# Shaping a nanobody against a DUF2007 protein

The starting design is a nanobody that rests all three binding loops, CDR1 to CDR3, and part of its framework on a DUF2007 domain-containing protein from Aliagarivorans. All structures and outcomes here are computed, not measured.

Target sequence: MNYCSIYNAANMLEANLLKGLLETHGIAVLLKGDGLVAAVGELPTSALEVSLWVKAFQQDYAKELLNDYEQSSEREWRCPSCDEINTDAFEHCWQCQHPRSSS

Starting nanobody: EVQLVESGGGLVQAGGSLRLSCAASGFIGSLANEYWYRQAPGKEREWVAAISFGGQTFYADSVKGRFTISRDNSKNTVYLQMNSLKPEDTAVYYCNVDVDVSSYESEDYWGQGTQVTVSS

Predicted complex (target, then binder):
Amino acid sequence: MNYCSIYNAANMLEANLLKGLLETHGIAVLLKGDGLVAAVGELPTSALEVSLWVKAFQQDYAKELLNDYEQSSEREWRCPSCDEINTDAFEHCWQCQHPRSSS
Amino acid sequence: EVQLVESGGGLVQAGGSLRLSCAASGFIGSLANEYWYRQAPGKEREWVAAISFGGQTFYADSVKGRFTISRDNSKNTVYLQMNSLKPEDTAVYYCNVDVDVSSYESEDYWGQGTQVTVSS
Repeated sequence: MNYCSIYNAANMLEANLLKGLLETHGIAVLLKGDGLVAAVGELPTSALEVSLWVKAFQQDYAKELLNDYEQSSEREWRCPSCDEINTDAFEHCWQCQHPRSSS
Repeated sequence: EVQLVESGGGLVQAGGSLRLSCAASGFIGSLANEYWYRQAPGKEREWVAAISFGGQTFYADSVKGRFTISRDNSKNTVYLQMNSLKPEDTAVYYCNVDVDVSSYESEDYWGQGTQVTVSS
């Protein structure tokens, strides 16, 4: 059964986080295209990303899980009072306590 | 190092049932997927069923509804229950384990195979 690339993580930290997430759902993951061997200035920026590879029979389930992750991690809001970036988990700005609503 | 031994093969009439076993010896890592493959004479080896380390099961279309893969972790053994057997299921059946040995590599192990023959 062949491995298939299903996601390009921005760095090794994200790659290991997502590998752990998929493993908790019974999906074995290999990492490729590694930042561990990249030499400064020798590789394209895309070659510095880390690809997550899974067995083909699980690729659809794995992609669905990562799509849900990608959707939730893109939710940020900027405080209109102090311009700080907040994650979706904050209902008030962590810096100045300005409420999120109607922002 | 992992050694795999298949058993349970034999001769059976069409419509019959067989249960194959694959016993593993040695250490299998926590991220091991386990598979059944088969190969008929003159044909390429084809995938039949898989069970992930998380317990999810998957089947080739040609065997869905007739074959069931299962695992007994206490015995380090994987089973293939084959029901409603057809002559076209005749093949040598192979157990295969694929285990991640690092974040970057996996290793796979194969058994010697067990013959299943389905007479019409």

Numbering runs sequentially along each chain, not by an antibody scheme. Binder Y35, A50 and F58 gather around target F57, while binder F53 lies against the target's G26–A28 loop. CDR3 reaches target strand residues Y3, L30, L31 and K55, and a helix bearing K19 and E23. Each round applies swaps to the template, the best design so far.

## The charged helix and the aromatic contacts

Round 1 makes F58→Y, D100→K and S103→D. Binder F58 rests on target F57 and Q58. Binder D100 hydrogen-bonds to target Y3 and pairs with K19, but lies near the negative E23. Binder S103 shares a backbone hydrogen bond with target L31.

The variant is predicted to bind better and becomes the template. Y58 adds a hydrogen bond to target Q58. K100, though near target K19, forms a salt bridge with E23 and bonds to the V29 backbone. D103 keeps the backbone bond and takes over target K19. Giving both helix charges a partner plausibly helps, although no swap is tested alone.

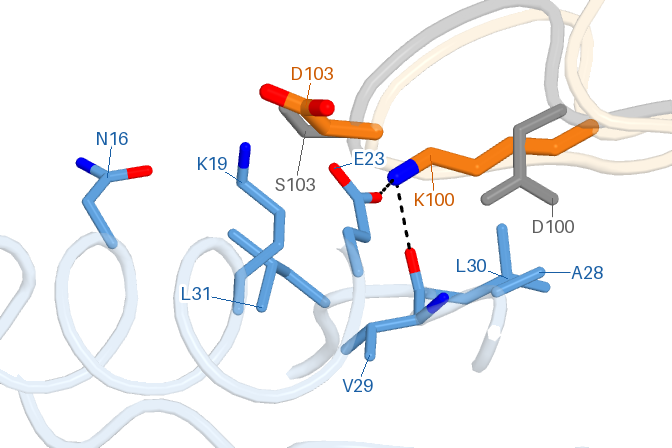
D100→K and S103→D near target K19, E23, V29 and L31, with old side chains gray, new ones orange and target residues blue. Here and below, any dashes link polar atoms that lie close in one sampled model; the text counts only contacts that most of the models share.

Round 2 tries F53→M and Y104→L. Binder F53 covers target E23 and G26–A28, and binder Y104 meets target M12, L31 and L36. The predicted outcome is a large loss of affinity. No reliable pose emerges; perhaps greasy chains cannot replace broad, flat rings.

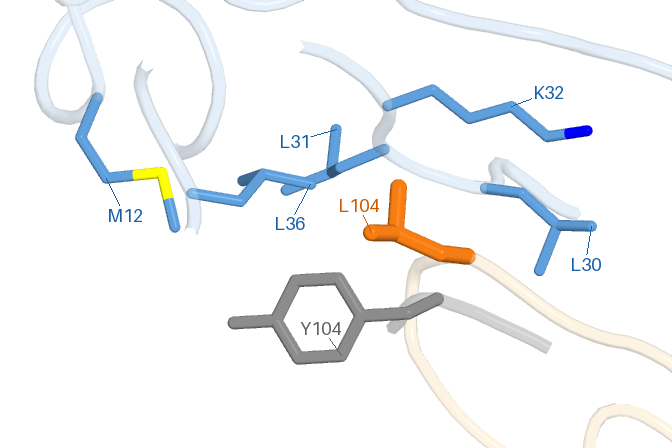
Y104→L, overlaid on the template's pose, near target M12, L31 and L36.

Round 3 combines Y35→R, Y58→E and Y104→Q. These tyrosines touch target K55 and F57, F57 and Q58, and the L31 patch, respectively. The modelled complex is far less stable. Its geometry is uncertain, but trading three rings for flexible polar chains probably sacrifices nonpolar packing.

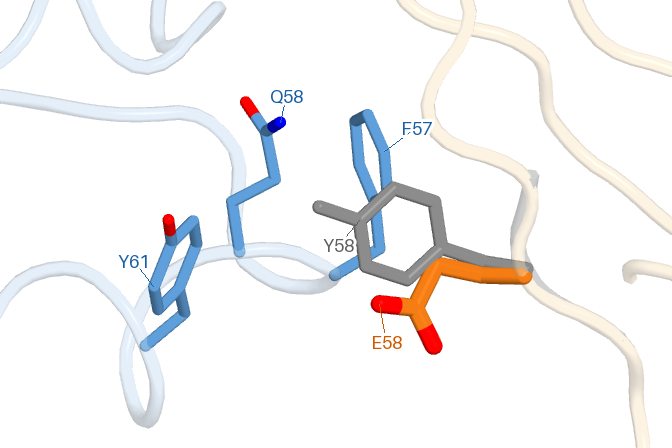
Y58→E, overlaid on the template's pose, near target F57, Q58 and Y61.

Round 4 pairs Y58→N, at the contact with target F57 and Q58, with S102→F, where serine grazes target L30. Predicted binding comes out weaker than the template's. The binder cannot be placed confidently, though asparagine may be too short to reproduce tyrosine's contacts.

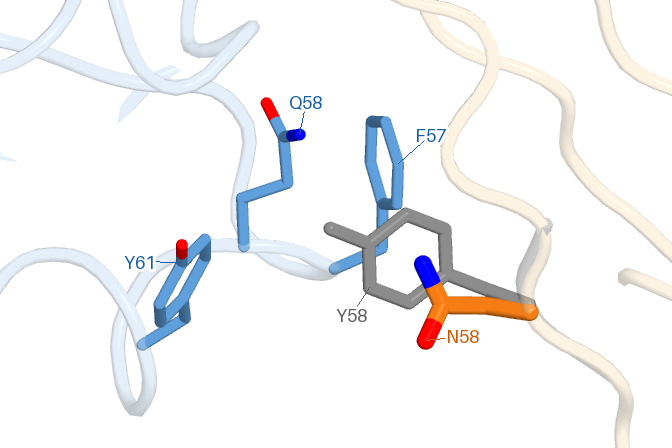
Y58→N, overlaid on the template's pose, beside target F57, Q58 and Y61.

## The strands and the G26 loop

Round 5 makes N33→T, G54→A and S106→N. The old residues respectively rest on target F57, brush G26 and lean on Y3. Predicted affinity goes down. T33 only skims target F57, A54 still barely reaches target G26, and N106 picks up target L30 as binder K100 loses it. These small shifts do not clearly explain the decline.

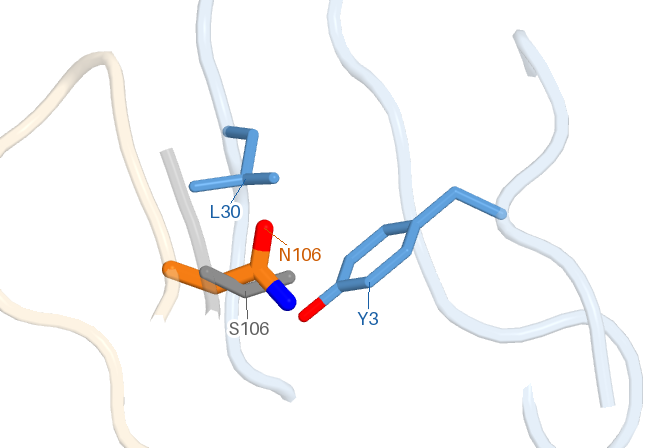
S106→N beside target Y3 and L30.

Round 6 tries G54→L and D98→E. Binder G54 brushes target G26, while binder D98 hydrogen-bonds to target Y3 and forms a salt bridge with K55.

This variant is expected to bind better, and both swaps are carried forward. L54 settles against target H25 and G26, and E98 preserves the aspartate's contacts. Binder W47 gains target F57, while binder N33 and K100 lose some packing. Leucine may cover surface that alanine could not reach, but the longer acid could also contribute.

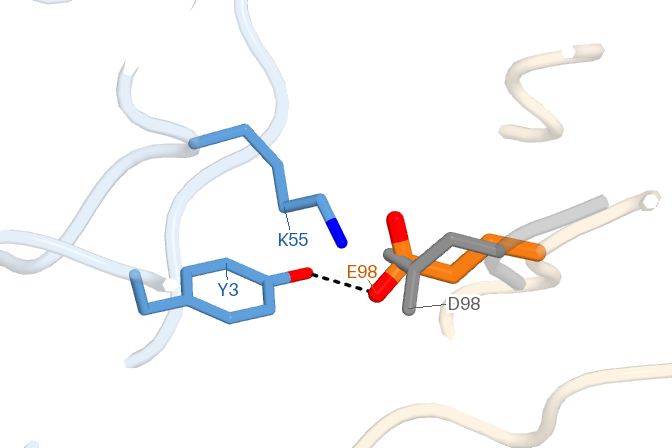
D98→E beside target Y3 and K55.

Round 7 combines Y58→K, E105→I and S106→V. Binder Y58 holds target F57 and Q58; the other two lightly touch target L30, the serine also Y3. The prediction is a steep loss of affinity. With no dependable pose, the missing tyrosine is only a suspect, having had the most contact to lose.

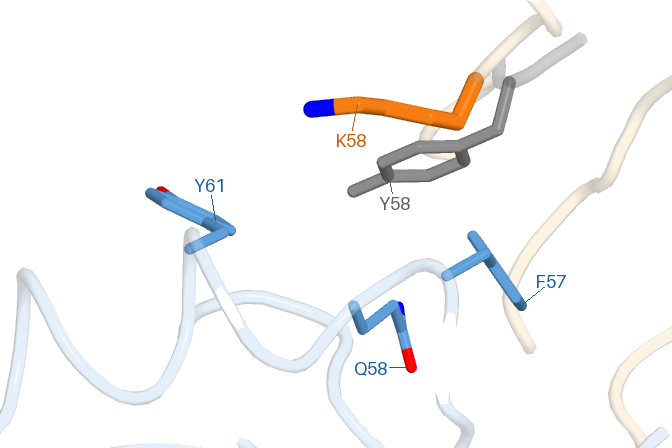
Y58→K near target F57, Q58 and Y61.

Round 8 makes L54→V, S102→T and D103→Y. The leucine covers target H25 and G26, the serine grazes target L30, and the aspartate engages target K19 and L31. The computed complex is much less stable. New contacts are unresolved, but tyrosine cannot supply the salt bridge and valine has less reach, so both may cost.

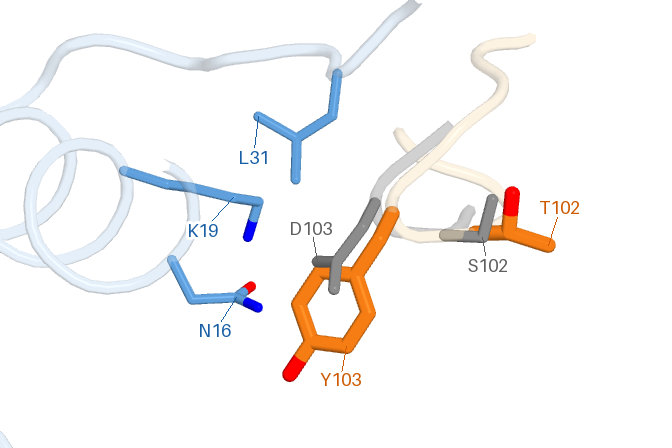
D103→Y and S102→T near target N16, K19 and L31.

## CDR2 and the surface around target F57

Round 9 pairs Q56→S with Y58→N. The glutamine hydrogen-bonds to the backbone of target H25, and the tyrosine to target Q58. Predicted binding comes out far weaker than the template's. No clear pose forms; both shorter side chains may fall short of their partners.

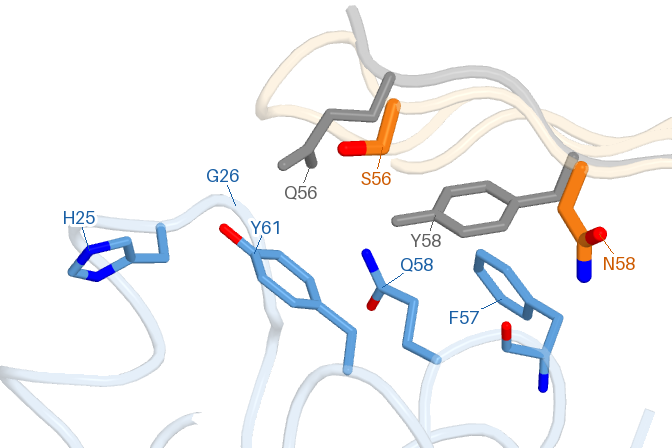
Y58→N and Q56→S, overlaid on the template's pose, near target H25, F57 and Q58.

Round 10 tries N33→R, F53→L and S106→D. Binder F53 lies on the target's G26–A28 loop, while the asparagine skims target A28 and F57, and the serine target Y3 and L30. Predicted affinity falls sharply. Without a trustworthy pose, the lost ring and the two added charges all remain possible causes.

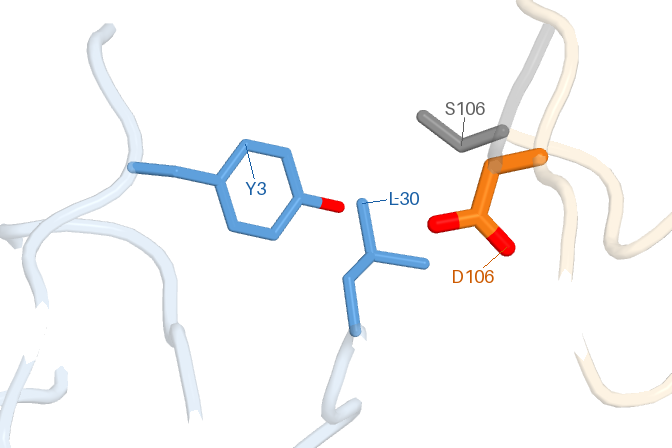
S106→D, overlaid on the template's pose, beside target Y3 and L30.

Round 11 combines S52→K, F53→A and S106→A. Binder S52 brushes target G26 and Q58, binder F53 covers the same loop, and binder S106 grazes target Y3 and L30. The variant is predicted to bind far worse and is dropped. Its placement is uncertain, but alanine probably leaves the loop bare, and lysine may crowd the interface.

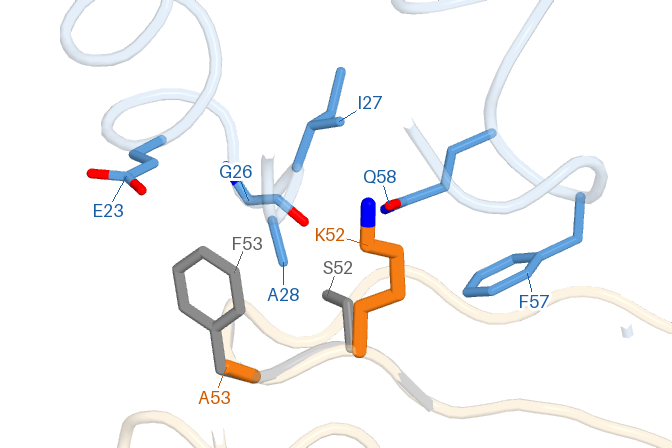
F53→A and S52→K, overlaid on the template's pose, near target E23, G26–A28 and Q58.

Round 12 makes Y35→D, F53→L and Y58→W. The old rings meet target K55 and F57, E23 and the G26 loop, and F57 and Q58, respectively. The predicted outcome is a loss of affinity.

D35 gains a salt bridge to target K55, but L53 makes no lasting contact, and W58 packs without the hydrogen bond to target Q58. Binder Y37 and W47 also release target M1. Together these losses seem to outweigh the gains.

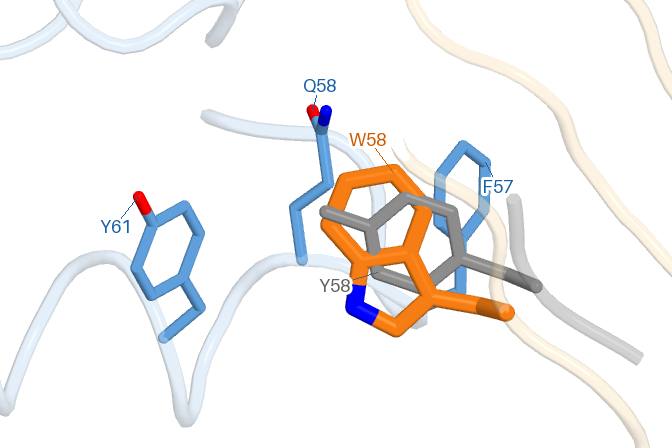
Y58→W beside target F57, Q58 and Y61.

Round 13 pairs S52→G with Y58→F. The serine lightly touches target G26 and Q58, and the tyrosine holds target F57 and Q58. The modelled complex is far less stable. G52 has no steady contact, and F58 keeps target F57 but loses Q58. This suggests the tyrosine hydroxyl matters, although glycine may also loosen CDR2.

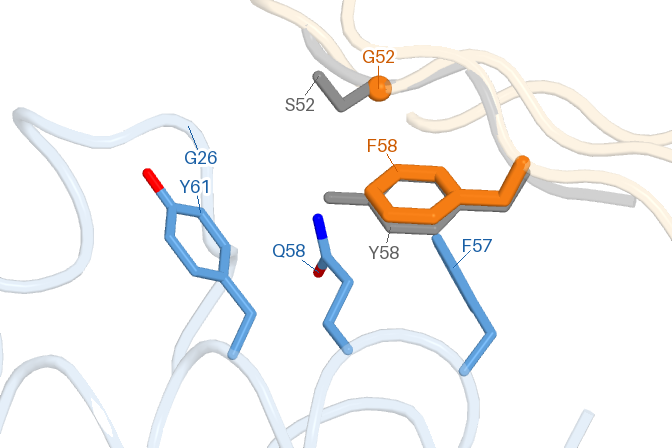
Y58→F and S52→G near target G26, F57 and Q58.

## Target K55 and the rim of the interface

Round 14 tries E98→D, S102→A and Y104→F. The glutamate engages target Y3 and K55, the serine grazes target L30, and the tyrosine rests on target L31. Predicted binding comes out much weaker than the template's. No reliable pose explains why. Aspartate made the same contacts in an earlier template, so blame cannot simply fall on the shorter acid.

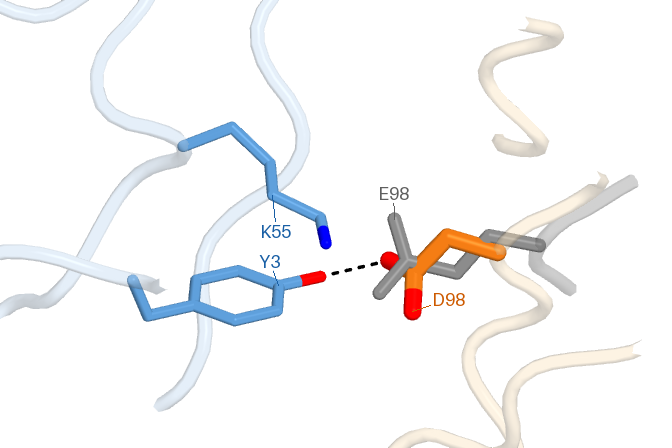
E98→D beside target Y3 and K55.

Round 15 combines A50→P, Y58→Q and E98→V. Binder A50 and Y58 both touch target F57, and binder E98 bonds to target Y3 and K55. Predicted affinity drops steeply. The pose is unresolved, but valine cannot make those polar bonds, glutamine lacks a ring, and proline may distort the backbone.

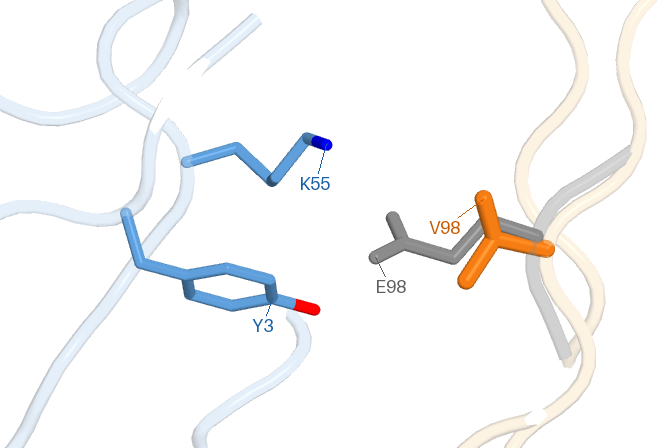
E98→V, overlaid on the template's pose, beside target Y3 and K55.

Round 16 makes the binder swaps L31→M, E34→D and S52→T. The leucine barely reaches target E23, the glutamate has no steady contact, and the serine brushes target G26 and Q58.

The variant is predicted to bind better and is kept. M31 lies against target E23 and A28, and T52 joins the cluster around target F57, while D34 still has no steady partner. Firmer packing at two marginal positions is a likely reason, though the swaps' effects cannot be separated.

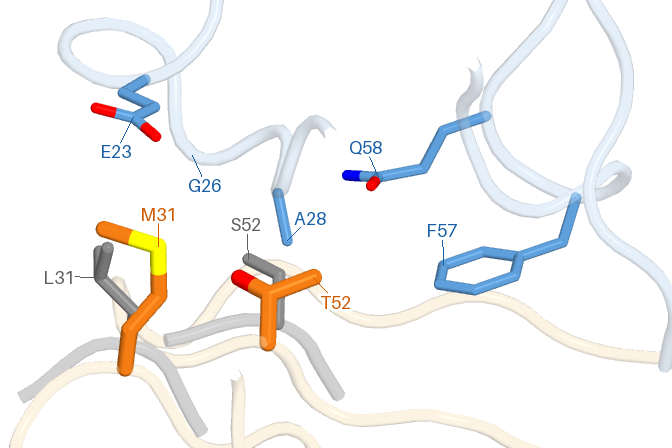
Binder S52→T and L31→M near target E23, A28 and F57.

## The whole interface

Round 16 gives the best design overall, carrying L31→M, E34→D, S52→T, G54→L, F58→Y, D98→E, D100→K and S103→D. It is predicted to bind far better than the starting design, with moderate confidence in the modelled interface.

Final nanobody: EVQLVESGGGLVQAGGSLRLSCAASGFIGSMANDYWYRQAPGKEREWVAAITFLGQTYYADSVKGRFTISRDNSKNTVYLQMNSLKPEDTAVYYCNVEVKVSDYESEDYWGQGTQVTVSS

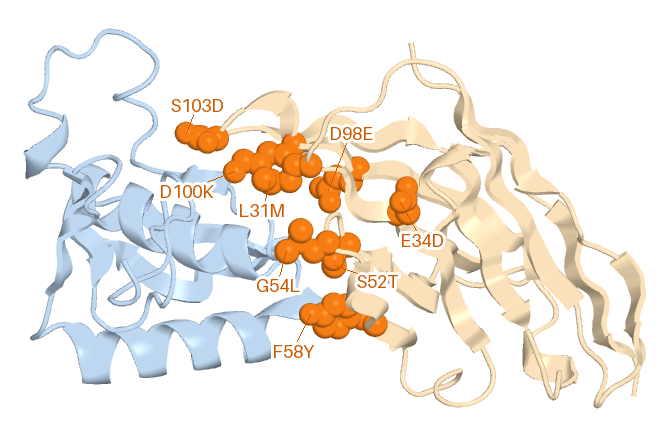
The final complex, with the target pale blue, the binder pale orange and side chains that differ from the start as orange spheres.

The predictions favor nonpolar cover for target F57 from binder Y35, W47, A50, T52 and Y58, with the last also hydrogen-bonding to target Q58. They favor binder F53, flanked by hydrophobic M31 and L54, over target H25–A28, and binder Y104 against target L31. In CDR3 they favor matched charges: an acid at 98 for target K55, a lysine at 100 for target E23, and an acid at 103 for target K19.

The changes to avoid are replacing binder F53, Y58 or Y104, even with similar residues, and removing the acids at 98 or 103. Every such variant loses predicted affinity, although each also carries other swaps.